# Nanobody mutations at the interface with a DUF1905 protein

The target was the DUF1905 domain-containing protein from *Archaeoglobus fulgidus*.

Target sequence: MKIVKPGRIWYKRTKKGELIPEKLLVDLPRTLSGKYSSVHAEIVYHGGSLLREGTVWNEKTAEVYIPVSIAKEMPGDEVEAEIQANGGELKVRFVVR

Starting nanobody, numbered sequentially along the chain: QVQLQESGGGLVQAGGSLRLSCAASGSISRILQMGWYRQAPGKQRELVAVIAGSSTYDADSVKGRFTISRDNAKNTVYLQMDSLRPEDTAVYYCNALIRRGGAQEYWGQGTQVTVSS

Folding the sequences together gives this model.
Amino acid sequence: MKIVKPGRIWYKRTKKGELIPEKLLVDLPRTLSGKYSSVHAEIVYHGGSLLREGTVWNEKTAEVYIPVSIAKEMPGDEVEAEIQANGGELKVRFVVR
Amino acid sequence: QVQLQESGGGLVQAGGSLRLSCAASGSISRILQMGWYRQAPGKQRELVAVIAGSSTYDADSVKGRFTISRDNAKNTVYLQMDSLRPEDTAVYYCNALIRRGGAQEYWGQGTQVTVSS
Repeated sequence: MKIVKPGRIWYKRTKKGELIPEKLLVDLPRTLSGKYSSVHAEIVYHGGSLLREGTVWNEKTAEVYIPVSIAKEMPGDEVEAEIQANGGELKVRFVVR
Repeated sequence: QVQLQESGGGLVQAGGSLRLSCAASGSISRILQMGWYRQAPGKQRELVAVIAGSSTYDADSVKGRFTISRDNAKNTVYLQMDSLRPEDTAVYYCNALIRRGGAQEYWGQGTQVTVSS
């Protein structure tokens, strides 16, 4: 099962007071809510892609932290999330434009 | 130009409630994140609550008592403040991160909340 939804960027304030991308998020469809605690995420952006393990919090939101090394290299703020669930495994491919 | 206009502050007795509003206006392409900060006399400004999309965060000091929410049609964020304590006394500032080519941060002028014992 593959579902495409808008995702979003969550910003954190650095010690110097700057807001930078911290996490990528997507709300899971109700059919997947409460079924997973973790997610295998792929972060795709203009500078490349990478794989990271993320979490599902509040039973409904899949999230993955963005490495500090690439946070400032992500020029876009439009996020598409491709959600795939295969029994015991949840995968999300976050495309940041 | 983007402007943030806060309202709803005032004087309230401990245990009471207030609802703060912050409306964003002007040339807005997309609001990425909005939030509330507060600054008490002699203290550093601190984060109170943040909302982005359907996701929220509340600071531990206000968790369970304050609720951030939004009305996307009006570009407005709210802070419902219940069970107010004297230590919640501060100037409350609206903050927004807004897309204008790149992400740009805006602040309101602040609204005073005073909680009497």

All structures and binding outcomes below were predicted by computation, and none was measured.

## Salt bridges and flanking loop positions

Round 1 put threonine in place of Arg30 and aspartate in place of Glu105 in the binder. Arg30 had formed a salt bridge with target Glu78, while Glu105 had paired with target Arg13 and rested against Leu19. After these mutations, the binder showed a predicted loss in affinity relative to the starting sequence, which remained the working design. No reliable binding mode emerged, so disruption of the salt bridges was only a possible explanation.

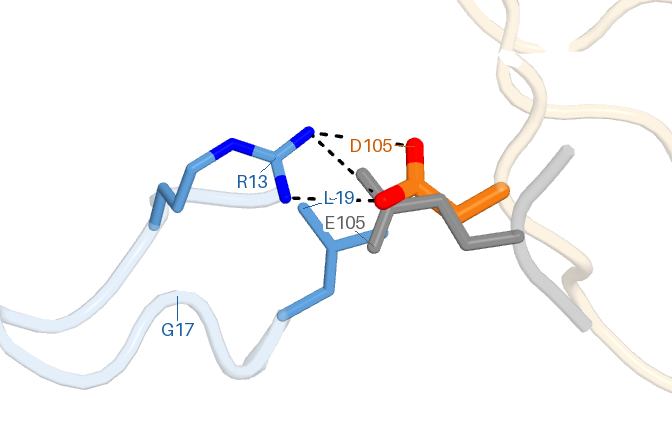
Aspartate (orange) in place of Glu105 (gray), with target Arg13, Gly17 and Leu19 (blue). These views use one predicted model apiece and draw its polar contacts as dashes; only those that persist from model to model count as bonds in the text.

Round 2 tested tyrosine in place of Thr56, which had grazed target Trp10 and Trp57, and leucine in place of Ala103, which had no steady contact. With the working design as the baseline, the pair kept predicted affinity about level and was not retained. Tyr56 lay against target Trp57 and Leu103 against target Tyr11, but the added contacts brought no evident net benefit.

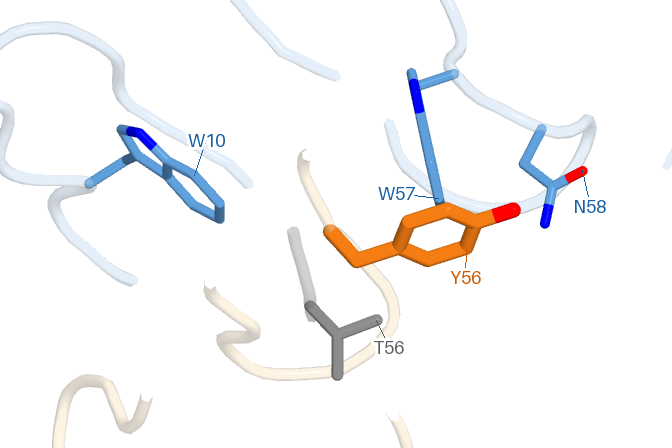
Tyrosine in place of Thr56, with target Trp10, Trp57 and Asn58.

Round 3 introduced serine in place of Arg99, which had lain against target Asp77 in a salt bridge. The mutation was expected to strengthen the complex, and it entered the working design. Ser99 hydrogen-bonded to the same aspartate, suggesting that a short polar group could engage it without the cost of ordering a long, flexible side chain.

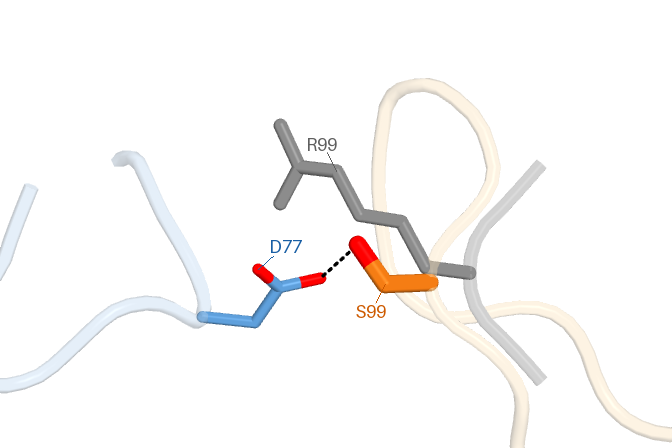
Serine in place of Arg99, with target Asp77.

## CDR2 and CDR3 along the target's strands

Round 4 combined arginine in place of Ser54 with glycine in place of Tyr57. The serine had hydrogen-bonded to target Arg8 and Asp27, and the tyrosine had leaned on target Trp10. So mutated, the binder was predicted to bind less strongly than the working design. Arg54 formed a salt bridge with target Asp27 but approached the like-charged Lys60, while Gly57 scarcely reached target Trp10. Either repulsion or lost aromatic packing could have been responsible.

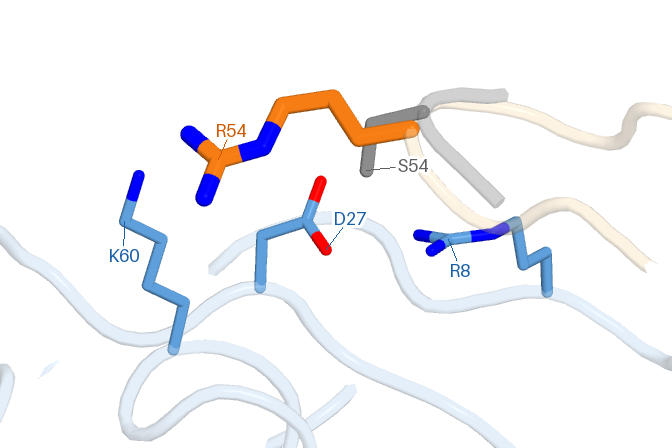
Arginine in place of Ser54, with target Arg8, Asp27 and Lys60.

Round 5 put asparagine in place of Gly53, which had only brushed target Arg8. Against the working design, this was predicted to make a much poorer binder. Asn53 contacted target Arg8 and hydrogen-bonded to Asp27, while binder Ser54 lost its bond to that arginine. A polar side chain here may have disturbed the local network without repaying the cost of shedding water.

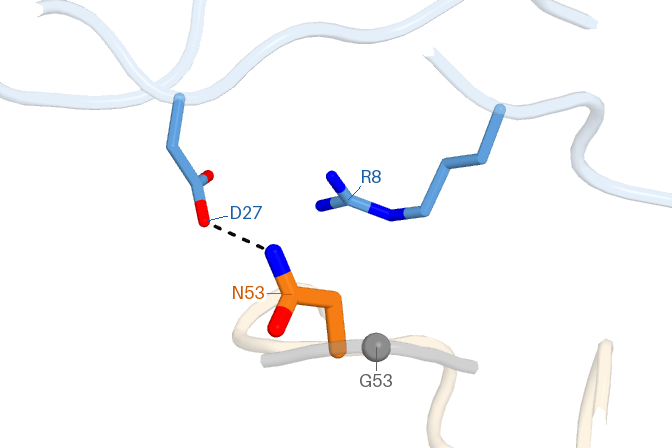
Asparagine in place of Gly53, with target Arg8 and Asp27.

Round 6 tested isoleucine in place of Val50, which had touched target Trp10, and aspartate in place of Glu105, the partner of target Arg13 and Leu19. After both mutations, the binder showed a loss in computed affinity relative to the working design. Those contacts persisted, and binder Asn95 and Trp107 also reached target Arg13, so the contacts did not explain the loss.

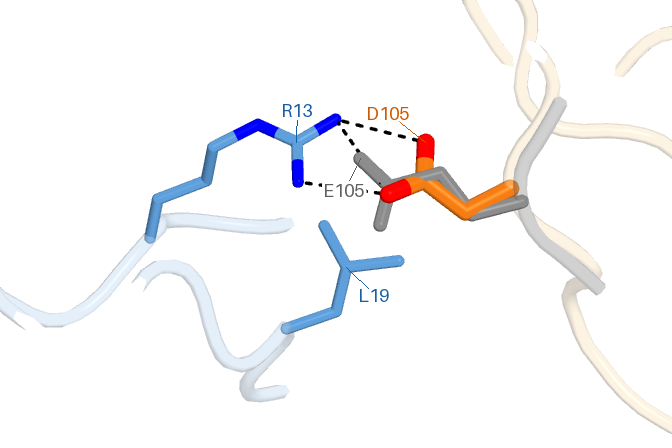
Aspartate in place of Glu105, with target Arg13 and Leu19.

Round 7 introduced glutamate in place of Ala52 and methionine in place of Leu97. Ala52 had sat against target Trp10 and bonded through its backbone to Arg8, and Leu97 had touched target Tyr11 and Leu19. With the working design as the baseline, the pair sharply lowered predicted affinity. Met97 kept the same partners, while Glu52 contacted target Arg8, Ile9 and Trp10, trading the backbone bond for a salt bridge. The glutamate may have been too large, although its effect was not isolated.

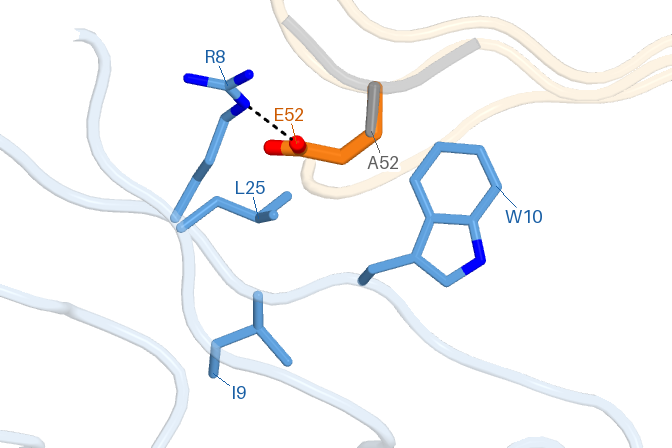
Glutamate in place of Ala52, with target Arg8, Ile9, Trp10 and Leu25.

Round 8 put arginine in place of Tyr57, which had rested on target Trp10, and glycine in place of Ser99, which had hydrogen-bonded to target Asp77. The pair was expected to weaken the complex relative to the working design. Arg57 still met target Trp10 but lay near the positive Lys23, and Gly99 lost the hydrogen bond. These changes may have outweighed new backbone bonds from binder Arg100 and Gly102 to target Asp77.

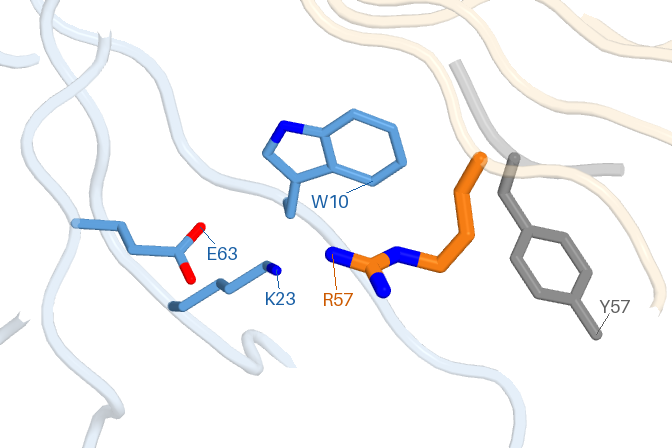
Arginine in place of Tyr57, with target Trp10, Lys23 and Glu63.

Round 9 tested leucine in place of Ala103 alone, the alanine now lightly touching target Tyr11 and Asp77. With this mutation, the binder was predicted to bind less strongly than the working design. Leu103 packed against target Tyr11 and Leu19, but binder Leu32 lost its packing with target Asp77 and binder Ser54 its bond to target Arg8. The added bulk may have shifted how the nanobody sat.

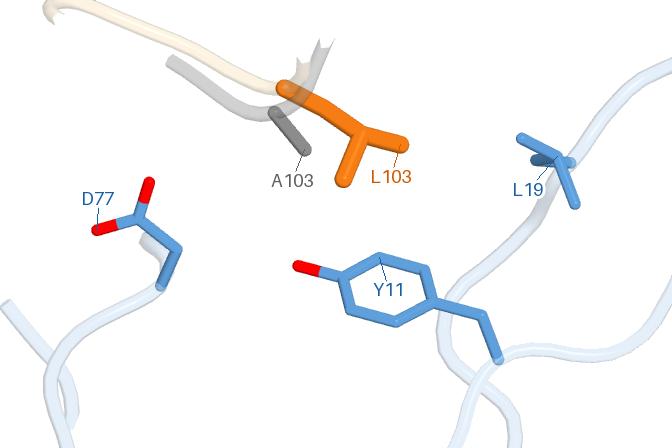
Leucine in place of Ala103, with target Tyr11, Leu19 and Asp77.

Round 10 introduced leucine in place of Ala52, the residue that met target Trp10 and bonded through its backbone to Arg8. Against the working design, the result was predicted to be a far poorer binder. The complex could not be modelled with confidence, but together with round 7 this suggested little room at position 52.

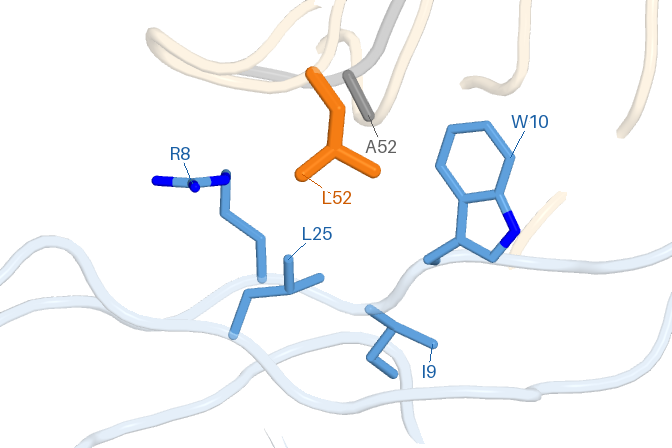
Leucine in place of Ala52, with target Arg8, Ile9, Trp10 and Leu25.

## Around target Trp10, Tyr11 and Trp57

Round 11 combined histidine in place of Ser55 with tyrosine in place of Thr56. Ser55 had hydrogen-bonded to target Arg8 and lain against Trp10, which the threonine only skimmed. After these mutations, the binder showed a large predicted gain in affinity over the working design, and both were carried forward.

His55 nestled against target Trp10, Leu25 and Trp57 and hydrogen-bonded to Lys23, while Tyr56 met target Trp57. Binder Ser54 gained a backbone bond to target Asp27, although it and Ala52 lost their bonds to target Arg8. Broader coverage of the hydrophobic patch probably outweighed those losses. Tyr56 had appeared in the neutral pair of round 2, but neither mutation was tested alone.

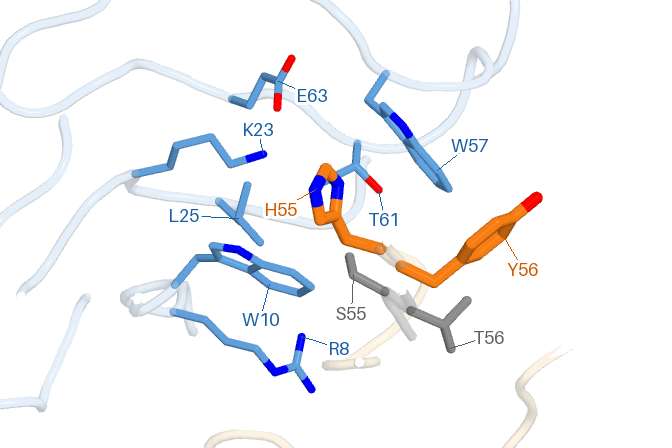
Histidine in place of Ser55 and tyrosine in place of Thr56, with target residues including Trp10, Lys23, Leu25 and Trp57.

Round 12 put isoleucine in place of Leu97, which had packed against target Tyr11 and Leu19. With the updated working design as the baseline, this lowered modelled affinity. Ile97 kept both partners, while target Tyr11 lost packing from binder Gln33 and gained it from Leu32. Branching nearer the backbone may have altered the fit around that ring.

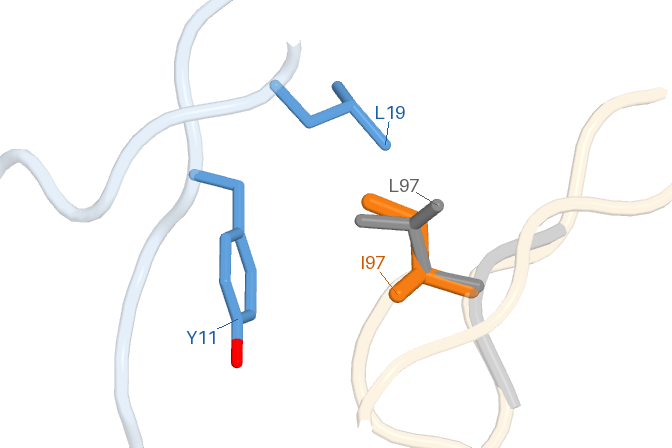
Isoleucine in place of Leu97, with target Tyr11 and Leu19.

## Around target Asp27 and the CDR1 contact surface

Round 13 tested glutamate in place of Gly53, which had grazed target Arg8 and Asp27, and arginine in place of Tyr56, which had lain on target Trp57. The pair was expected to weaken the working design's complex greatly. Arg56 still met the tryptophan. Glu53 formed a salt bridge with target Arg8 but pressed close to the negative Asp27, which lost its bond to the backbone of binder Ser54. Charge repulsion plausibly contributed, as could removal of the aromatic ring.

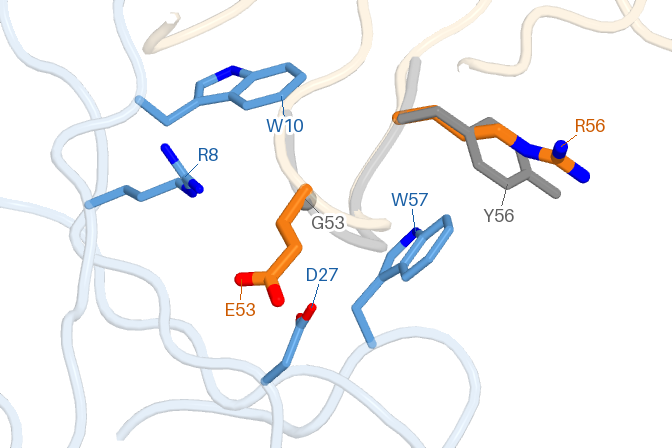
Glutamate in place of Gly53 and arginine in place of Tyr56, with target Arg8, Trp10, Asp27 and Trp57.

Round 14 introduced glycine in place of Ser54 and proline in place of Gly102. Ser54 had bonded to target Asp27 through both backbone and hydroxyl, and Gly102 had brushed target Asp77. So mutated, the binder was predicted to bind less strongly than the working design. Gly54 kept only the backbone bond, Pro102 made little contact, and binder Arg30 moved from target Asp77 toward the like-charged Arg8. The missing hydroxyl or a reshaped CDR3 could have accounted for the loss.

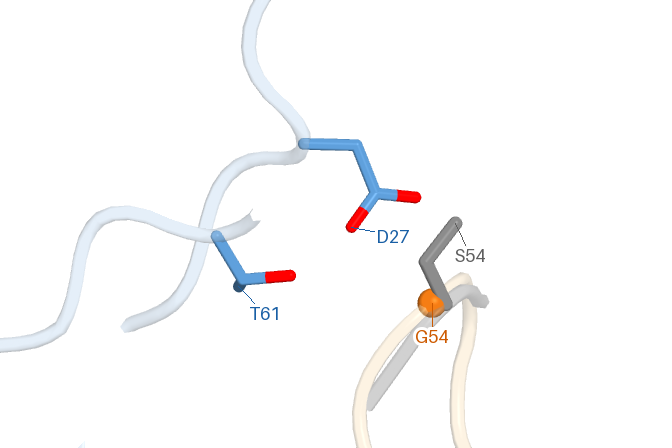
Glycine in place of Ser54, with target Asp27 and Thr61.

Round 15 put threonine in place of Leu32, which had rested on target Asp77, and leucine in place of Gly53, which had hardly reached target Arg8 and Asp27. Against the working design, the pair was predicted to make a better binder, and both were kept.

Thr32 hydrogen-bonded to the backbone of target Ile9 and contacted Tyr11, while Leu53 spread across target Arg8, Leu25, Val26 and Asp27. Binder Ile31 and Gly101 gained backbone bonds to target Arg8 and Asp77, respectively, as binder Ser99 lost its bond to the latter. Position 53 may have suited a nonpolar side chain better than asparagine or glutamate, although the gain could not be assigned to either mutation.

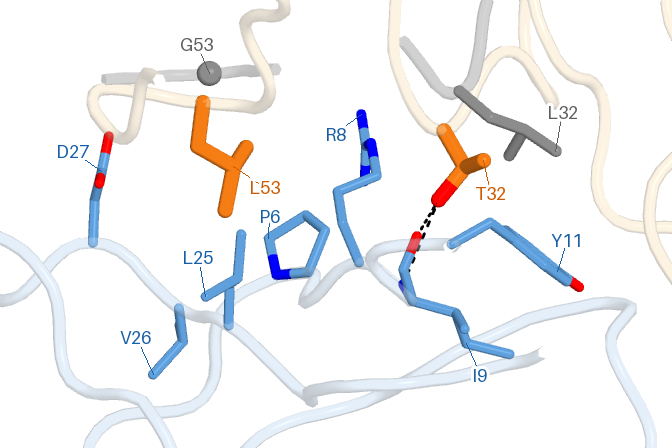
Leucine in place of Gly53 and threonine in place of Leu32, with target residues including Arg8, Ile9, Tyr11, Leu25 and Asp27.

Round 16 tested leucine in place of Gln33, which had lain against target Tyr11 and hydrogen-bonded to its backbone. After this mutation, the binder showed a large predicted loss in affinity relative to the new working design. No dependable structure was obtained, but leucine's inability to replace the amide's hydrogen bond was a likely cause.

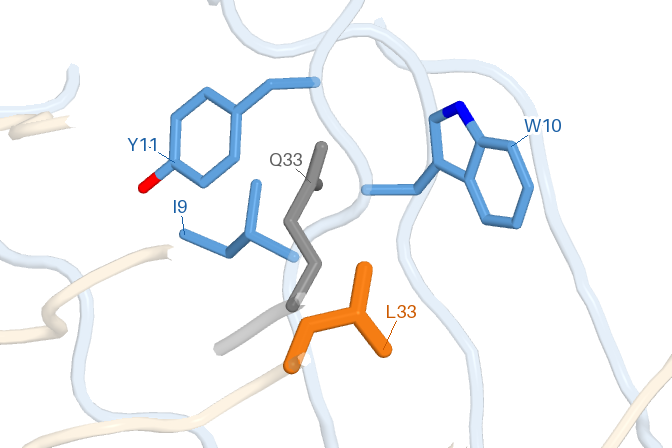
Leucine in place of Gln33, with target Ile9, Trp10 and Tyr11.

Round 17 combined isoleucine in place of Ser54, a hydrogen-bond partner of target Asp27, with serine in place of Gly101, whose backbone had bonded to target Asp77. With the working design as the baseline, the pair lowered predicted affinity. Ile54 touched target Asp27 and Lys60 without hydrogen bonding, Ser101 only skimmed target Pro75 and Asp77, and binder Leu53 lost much of its packing. Either mutation may have removed a polar anchor.

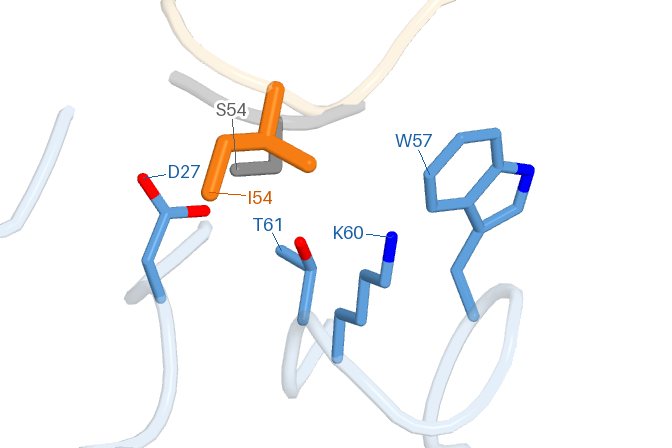
Isoleucine in place of Ser54, with target Asp27, Trp57, Lys60 and Thr61.

## The whole interface

The best design carried Thr32, Leu53, His55, Tyr56 and Ser99, from rounds 3, 11 and 15, and was predicted to bind far better than the starting nanobody.

Final sequence: QVQLQESGGGLVQAGGSLRLSCAASGSISRITQMGWYRQAPGKQRELVAVIALSHYYDADSVKGRFTISRDNAKNTVYLQMDSLRPEDTAVYYCNALISRGGAQEYWGQGTQVTVSS

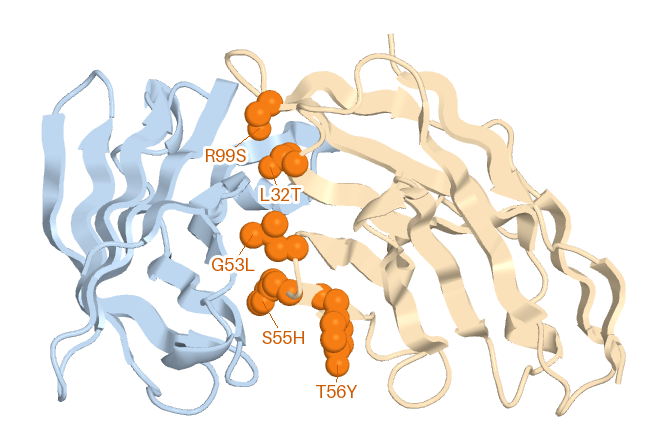
The final complex, with the target pale blue, the binder pale orange and side chains that differ from the start as orange spheres.

The predictions favored a CDR2 that covered target Trp10, Leu25 and Trp57, with rings at binder positions 55 to 57, nonpolar leucine at 53 and small alanine at 52. They also favored neutral hydrogen-bonding groups, namely Thr32 and Gln33 against the target's strand backbone, Ser54 against target Asp27, and Ser99, which in the final model bonded to target Tyr11. Binder Leu97 rested on target Tyr11 and Leu19, and binder Arg30 and Glu105 formed salt bridges with target Asp77 and Arg13, respectively.

Single mutations argued against bulk at binder positions 52 and 103, asparagine at 53, isoleucine at 97 and loss of the amide at 33. Paired mutations argued more tentatively against shortening Glu105, replacing Ser54 or Tyr57, and placing like charges beside target Lys23, Asp27 or Lys60. Overall, the predictions favored well-fitted packing and hydrogen bonds over added charge.